# Replacements in an antibody Fv against an Enterococcus fibronectin type-III domain-containing protein

The target was a fibronectin type-III domain-containing protein from Enterococcus.

Target sequence: MAPDAPSIEVTAGDGKVSYKLTDPSGASDITGYKILYRTGSAIFTEKEVTTKTGDISGLTNGSEYEFKAQTKNEIGYGKESAIVKITPTPA

Starting Fv, numbered sequentially along each chain: VH: QVQLQQPGAEVVKPGASVRLSCKASGYTFTDHYMNWVKQRPGQGLEWIGNIDPISDETNHNEKFKSKATLTADTSSSTAYMQLSSLTSDDSAVYYCARYSFETNSFDYWGQGTTLTVSS VL: DVQMTQSPASLSVSVGETVTITCRASENVNNRLAWYQQKQGKSPQLLVYAASTLAAGVPSRFSGSGSGTQYSLKINSLQSEDFGSYYCQHNYVYPVTFGSGTKLEIK

Here is the predicted structure of the unmutated complex.
Amino acid sequence: MAPDAPSIEVTAGDGKVSYKLTDPSGASDITGYKILYRTGSAIFTEKEVTTKTGDISGLTNGSEYEFKAQTKNEIGYGKESAIVKITPTPA
Amino acid sequence: QVQLQQPGAEVVKPGASVRLSCKASGYTFTDHYMNWVKQRPGQGLEWIGNIDPISDETNHNEKFKSKATLTADTSSSTAYMQLSSLTSDDSAVYYCARYSFETNSFDYWGQGTTLTVSS
Amino acid sequence: DVQMTQSPASLSVSVGETVTITCRASENVNNRLAWYQQKQGKSPQLLVYAASTLAAGVPSRFSGSGSGTQYSLKINSLQSEDFGSYYCQHNYVYPVTFGSGTKLEIK
């Protein structure tokens, strides 16, 4: 059975966003995560990560981004988190 | 080994419907959107739409929204495209193609089904 | 919809030559640009993604470049197996669209 949705928190940085993931309640055997992000009406960019904290770089300051995430286990990726919005800003 | 298996050919009459299949193997079917692409003889590639097999969410090129219905059967790892009200303009090769989140592009394609709509 | 204008429509060239195929998007596609090769009677195969990154197993004589609205595929020292059709594709916004294709023929 694929996992339930994680939660994701984001913090704006200069040309980047720092993320923090929290595993869904009762999750076991998690093998990874996917971060999905976009600005405007673009198709989401997807990035696999193995750690619950990290940075997404190469973003445009002043543009509002949408972020969401999924957890992965042996079955595959599960439900998507809610979207959180953030705007990277110059230091 | 990632494989997308499609029947080689279908012959149908105008006005009918047809359901084309794309059986996936060698990867987790529900992790990847499945895309459908049309190519008429001697012509380029047209994106028809895609489906997320886990949620059944679809996106369509508006040109094909009333023509094509996309579905997926997770128990058989098979994506389907039903084409309705067939005309000669629907005669083409139809490809399924897997979306790769690593490349954000179509990394594996089926061999294509040649659909002929003929009286 | 983003329109992809690909040129030239066809090329007749010799083995060993260098060719460049261009693709112009009607809007910025933010490097969400792929190139596919399609040999006669076969399905397309991914060559380049993210504008400039070669897919696994693709020879280094292929290179992609560009940004914004203008992109190129370059083939250095053309080999006999490189003849076929080439398509650019953006995957930035729906609908996903392809260029009209470039047919590369032996001279």

Every structure and every effect on binding described here came from computation, not from experiment.

## Round 1: glutamine in place of VH Glu102

Glu102, in CDR-H3, sat close to the like charge of the target's Glu48. For the glutamine variant, predicted affinity held steady. Gln102 only grazed Glu48, and removing the apparent repulsion brought no evident benefit. The starting Fv remained the template, the best design so far and the basis for the next replacement.

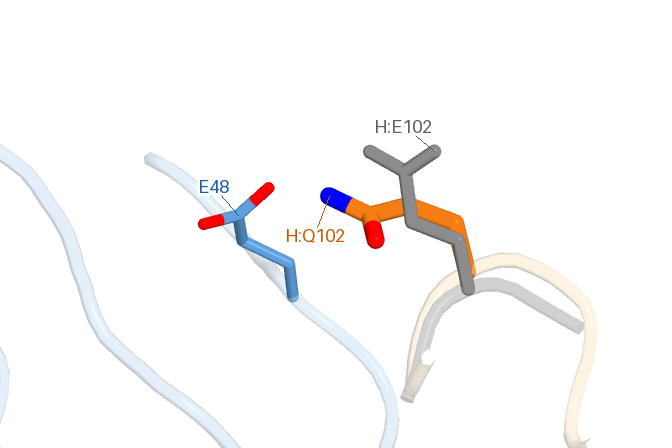
Glutamine (orange) in place of VH Glu102 (gray), with the target's Glu48 (blue). These views use one predicted model apiece and draw its polar contacts as dashes; only those that persist from model to model count as bonds in the text.

## Round 2: histidine in place of VL Tyr94

Tyr94, in CDR-L3, rested against the target's Ile43. The histidine variant's predicted binding fell far short of the template's. It could not be placed reliably on the target; perhaps a smaller, more polar ring covered the isoleucine poorly.

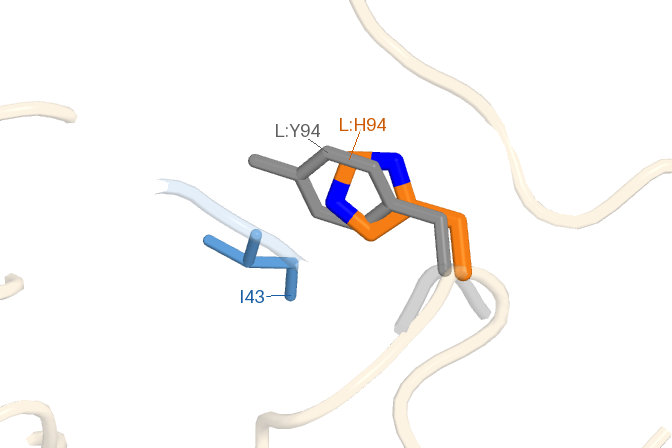
Histidine in place of VL Tyr94, superimposed on the template's pose, with the target's Ile43.

## Round 3: leucine in place of VL Val96

Val96, also in CDR-L3, just brushed the target's Ile43. As a result of the replacement, computed affinity decreased. Leu96 did pack against Ile43, and VL Val93 against the target's Ala42, while VH Asp52 approached the like-charged target residue Glu80. The extra bulk may have shifted the Fv, but these contacts did not clearly explain the loss.

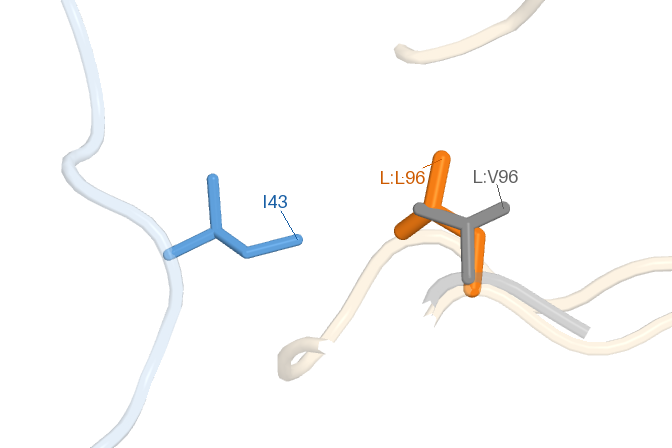
Leucine in place of VL Val96, beside the target's Ile43.

## Round 4: asparagine in place of VL Thr53

Thr53, in CDR-L2, had no lasting contact with the target. For the asparagine variant, modelled affinity was essentially unchanged. Asn53 made no lasting contact either, so this exchange of small polar residues probably lay outside the interface.

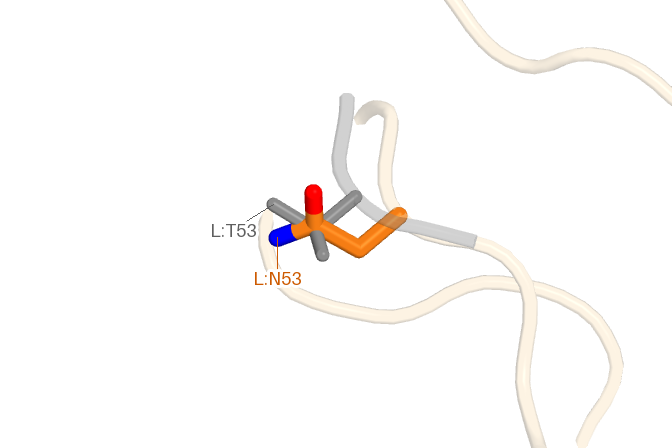
Asparagine in place of VL Thr53, with no target residue near enough to show.

## Round 5: serine in place of VH Glu102

The template still had Glu102 beside the target's Glu48. The serine variant's predicted binding was much weaker than the template's, and no dependable bound arrangement emerged. Since glutamine had been tolerated, side-chain length seemed to matter more here than charge, possibly in supporting the loop.

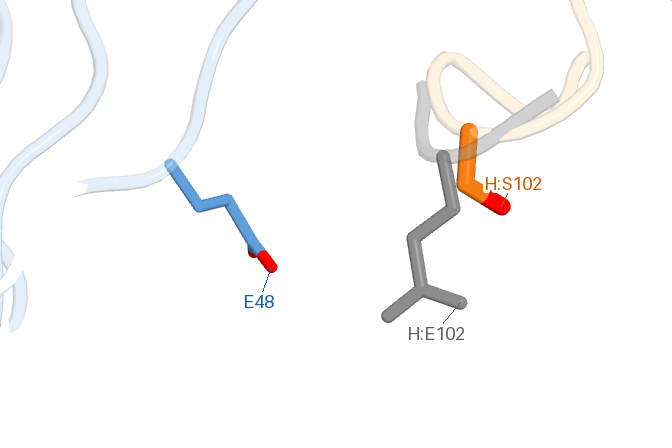
Serine in place of VH Glu102, near the target's Glu48.

## Round 6: asparagine in place of VH Asp31

Asp31, in CDR-H1, lay against the target's Tyr77 and hydrogen-bonded to its backbone. With this replacement, expected affinity decreased. Asn31 kept the packing but lost the hydrogen bond, and VH Phe101 came away from the target's Lys34. Although similar in shape, the amide was probably a poorer acceptor than the carboxylate.

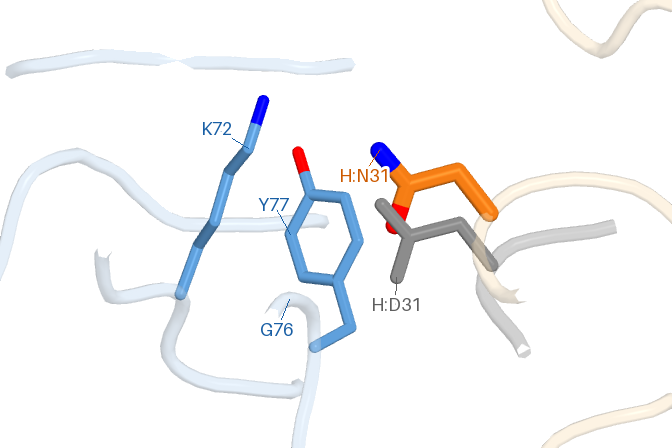
Asparagine in place of VH Asp31, with the target's Lys72, Gly76 and Tyr77.

## Round 7: tyrosine in place of VL Arg32

Arg32, in CDR-L1, hydrogen-bonded to the target's Thr45 and to the backbone of its Ile43. For the tyrosine variant, predicted affinity declined sharply, and its position on the target was uncertain. A rigid phenol presumably could not reproduce the reach and multiple donors of arginine.

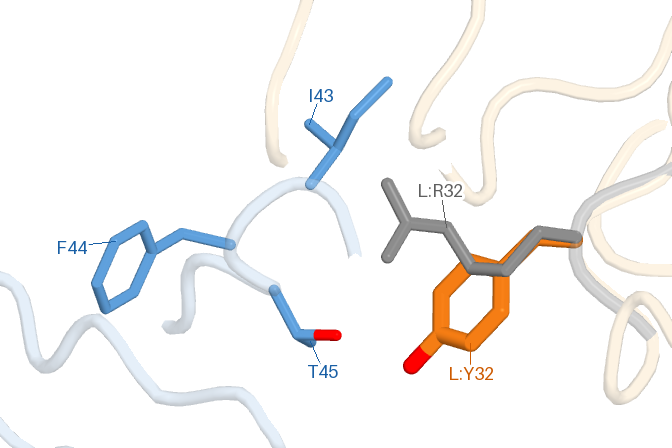
Tyrosine in place of VL Arg32, superimposed on the template's pose, with the target's Ile43, Phe44 and Thr45.

## Round 8: leucine in place of VL Tyr92

Tyr92, in CDR-L3, packed against the target's Ala42 and shared a main-chain hydrogen bond with its Ile43. The leucine variant's computed binding lagged far behind the template's, and no trustworthy complex was obtained. Leucine has the same backbone groups, so the aromatic side chain may have been what held them in position.

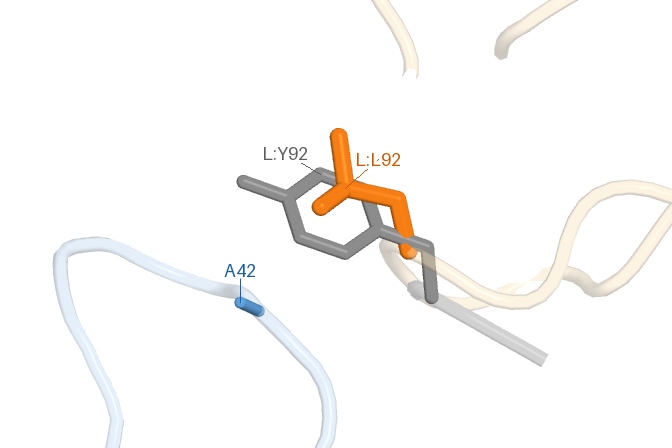
Leucine in place of VL Tyr92, beside the target's Ala42.

## Round 9: arginine in place of VH Phe101

Phe101, in CDR-H3, lay across the target's strand residues Lys34, Glu46 and Glu48. As a result of the replacement, predicted affinity dropped steeply. The variant had no well-defined binding mode. Arginine could in principle pair with the glutamates, but this patch may have served mainly as a packing surface of side-chain methylenes, with Lys34 opposing another positive charge.

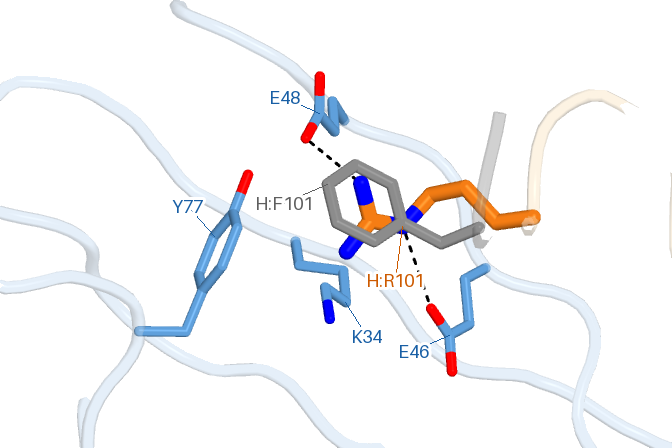
Arginine in place of VH Phe101, with the target's Lys34, Glu46, Glu48 and Tyr77.

## Round 10: leucine in place of VL Val93

Val93, in CDR-L3, made glancing contact with the target's Ser41, Ala42 and Ile43. For the leucine variant, modelled affinity stayed about level, and the template was retained. Leu93 settled against Ala42, while VH Asp52 drew near the target's Glu80. Packing and repulsion may have cancelled, or neither may have mattered much.

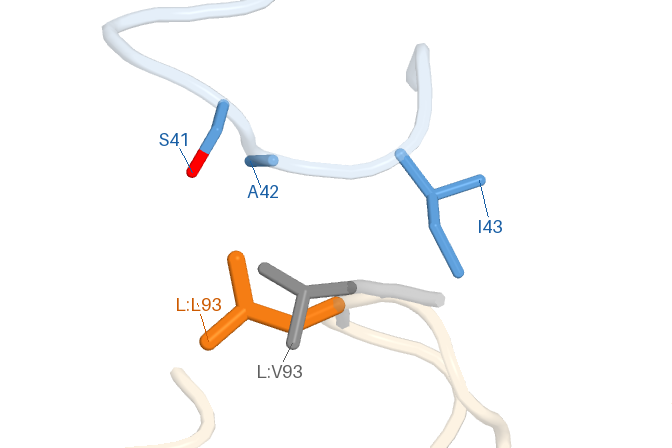
Leucine in place of VL Val93, with the target's Ser41, Ala42 and Ile43.

## Round 11: glutamine in place of VH Ile54

Ile54, in CDR-H2, only skimmed the target's Tyr77. The glutamine variant's predicted binding outperformed the template's, and it became the new template. Gln54 hydrogen-bonded to the target's Gln70 and to the backbone of its Tyr77 and Gly78. A flexible amide apparently suited polar groups that isoleucine could not engage.

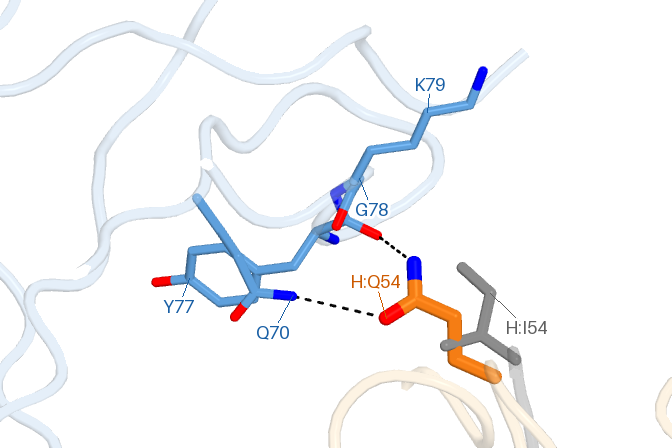
Glutamine in place of VH Ile54, with the target's Gln70, Tyr77, Gly78 and Lys79.

## Round 12: tyrosine in place of VL Arg32

In the template carrying VH Gln54, Arg32 still bonded to the target's Thr45 and Ile43 backbone. With tyrosine there, computed affinity again decreased greatly, and the Fv could not be positioned with confidence. The new VH hydrogen bonds evidently did not make up for those of the arginine.

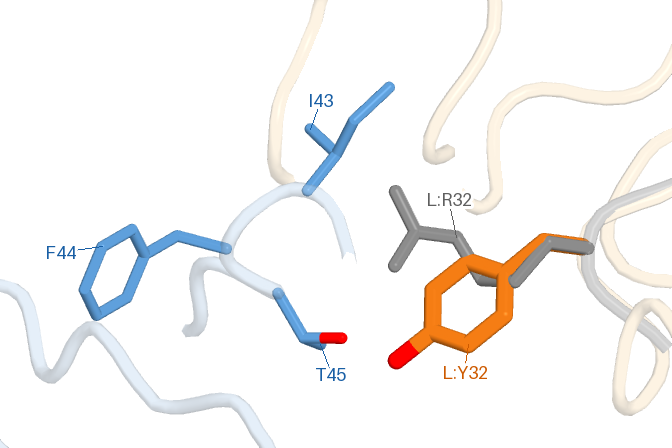
Tyrosine in place of VL Arg32, overlaid on the template's pose, with the target's Ile43, Phe44 and Thr45.

## Round 13: tyrosine in place of VH Asp31

Asp31 now touched the target's Gly76 as well as Tyr77, and kept its bond to the Tyr77 backbone. For the tyrosine variant, predicted affinity declined severely. No reliable structure of the complex resulted; the ring was probably too large for so close an approach to the main chain.

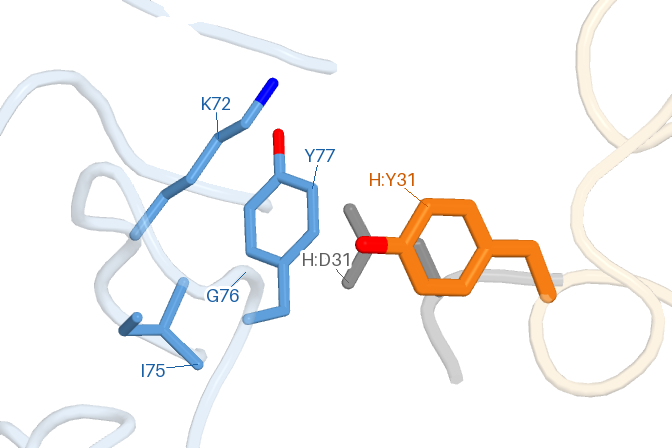
Tyrosine in place of VH Asp31, with the target's Lys72, Ile75, Gly76 and Tyr77.

## Round 14: isoleucine in place of VH Thr30

Thr30, in CDR-H1, made no persistent contact with the target. The isoleucine variant's modelled binding surpassed the template's, and the replacement was carried forward with VH Gln54. Ile30 packed against the target's Ile75 and Gly76. Meanwhile, Gln54 lost its bond to the target's Tyr77 backbone and settled on Gly78, and VH Asp52 came close to the target's Glu80. The new hydrophobic contact likely outweighed any cost of those shifts.

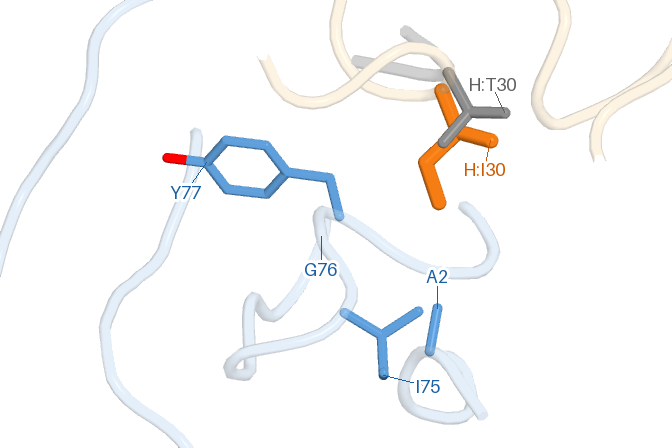
Isoleucine in place of VH Thr30, with the target's Ala2, Ile75, Gly76 and Tyr77.

## Round 15: glycine in place of VH Asp31

In the updated template, Asp31 still leaned on the target's Tyr77 and bonded to its backbone. As a result of the replacement, expected affinity fell a long way, and the bound orientation was unresolved. Glycine left no side chain for either interaction and may also have loosened CDR-H1.

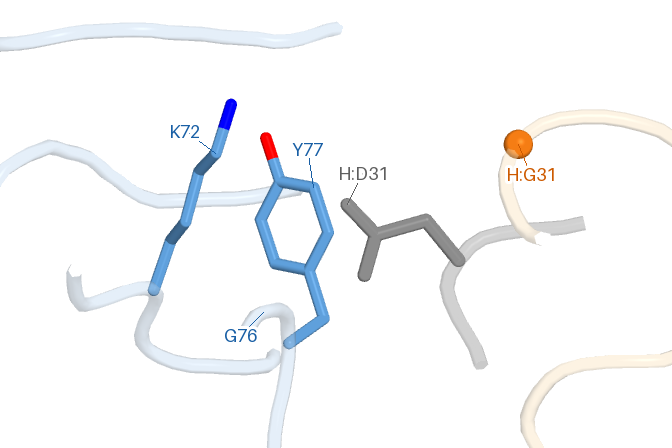
Glycine in place of VH Asp31, with the target's Lys72, Gly76 and Tyr77.

## Round 16: glutamine in place of VH Asp31

The same aspartate, packed and hydrogen-bonded at the target's Tyr77, was next exchanged for a longer, neutral residue. For the glutamine variant, predicted affinity declined sharply. Gln31 kept the backbone hydrogen bond but not the packing. VH Ile30 and Gln54 lost their packing against the target's Gly76 and Gly78, respectively, although VL Val93 met the target's Ala42 and VH Asp52 moved away from its Glu80. The longer side chain may have held the target loop too far off. Of the residues tried here, only aspartate was seen to combine the bond with a close fit.

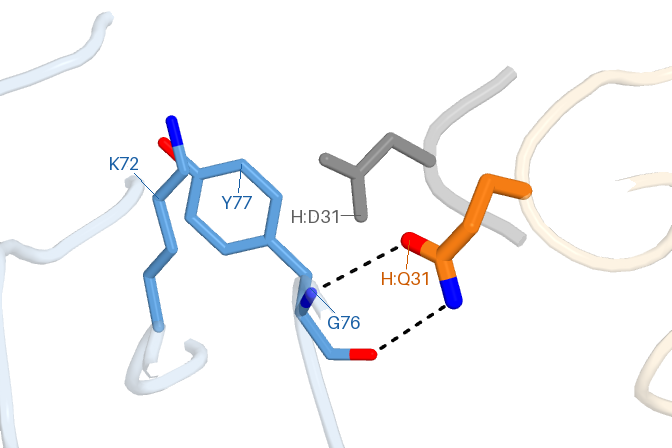
Glutamine in place of VH Asp31, with the target's Lys72, Gly76 and Tyr77.

## Round 17: valine in place of VL Tyr92

Tyr92 still covered the target's Ala42 and paired with the main chain of its Ile43. The valine variant's computed binding was far poorer than the template's, with no convincing placement on the target. Taken with the leucine result, this suggested that hydrophobicity alone could not stand in for the tyrosine.

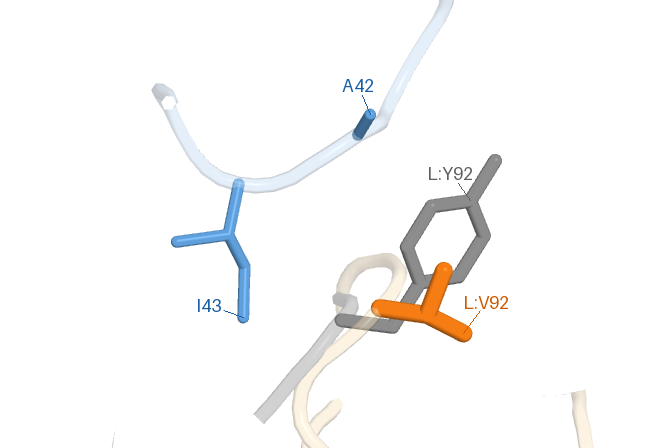
Valine in place of VL Tyr92, with the target's Ala42 and Ile43.

## Round 18: serine in place of VH Asn104

Asn104, in CDR-H3, had no stable contact with the target. With serine there, predicted affinity increased, and the replacement was kept. Ser104 had no stable contact either, so direct interactions did not explain the gain; an effect on loop conformation was one possibility.

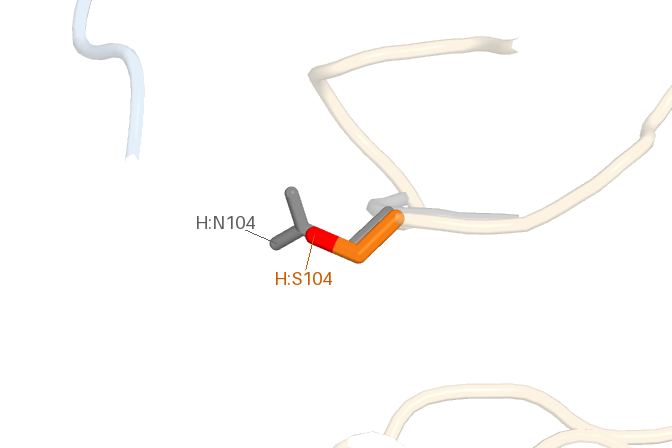
Serine in place of VH Asn104, with no target residue near enough to show.

## The final design and what the target wanted

The best design carried isoleucine in place of Thr30, glutamine in place of Ile54 and serine in place of Asn104, all in VH. Its predicted binding was far better than that of the starting Fv, and its interface was modelled with confidence.

Final Fv: VH: QVQLQQPGAEVVKPGASVRLSCKASGYTFIDHYMNWVKQRPGQGLEWIGNIDPQSDETNHNEKFKSKATLTADTSSSTAYMQLSSLTSDDSAVYYCARYSFETSSFDYWGQGTTLTVSS VL: DVQMTQSPASLSVSVGETVTITCRASENVNNRLAWYQQKQGKSPQLLVYAASTLAAGVPSRFSGSGSGTQYSLKINSLQSEDFGSYYCQHNYVYPVTFGSGTKLEIK

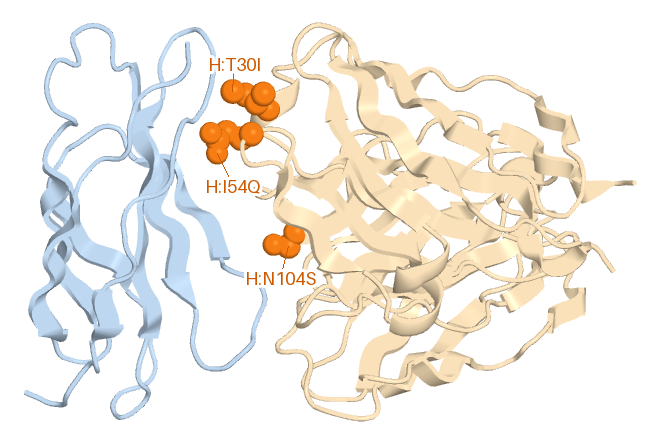
The whole final complex, with the target pale blue, the Fv pale orange and the side chains that differ from the start as orange spheres.

The predictions favored a binder that engaged the backbone of two target loops and packed closely around them. At the target's Ala42 to Thr45, that meant arginine at VL 32 for hydrogen bonding and tyrosines at VL 92 and 94 for packing. At the target's Ile75 to Gly78, it meant a hydrophobic isoleucine at VH 30, the short carboxylate of aspartate at VH 31 and glutamine at VH 54. Only packing against Gly78 persisted for that glutamine in the final model, so its earlier hydrogen bonds may not have been essential.

In CDR-H3, the predictions favored phenylalanine at VH 101 over the target's Lys34, Glu46 and Glu48, a side chain as long as glutamate or glutamine at VH 102, and serine at VH 104.

They disfavored every replacement tried for VH Asp31, tyrosine at VL 32, smaller residues for the CDR-L3 tyrosines, leucine's extra bulk at VL 96, arginine at VH 101 and serine at VH 102. Like charges near the target's Glu48 and Glu80 were tolerated. Every predicted gain came from a position that had previously made little or no contact, with the established anchors left in place.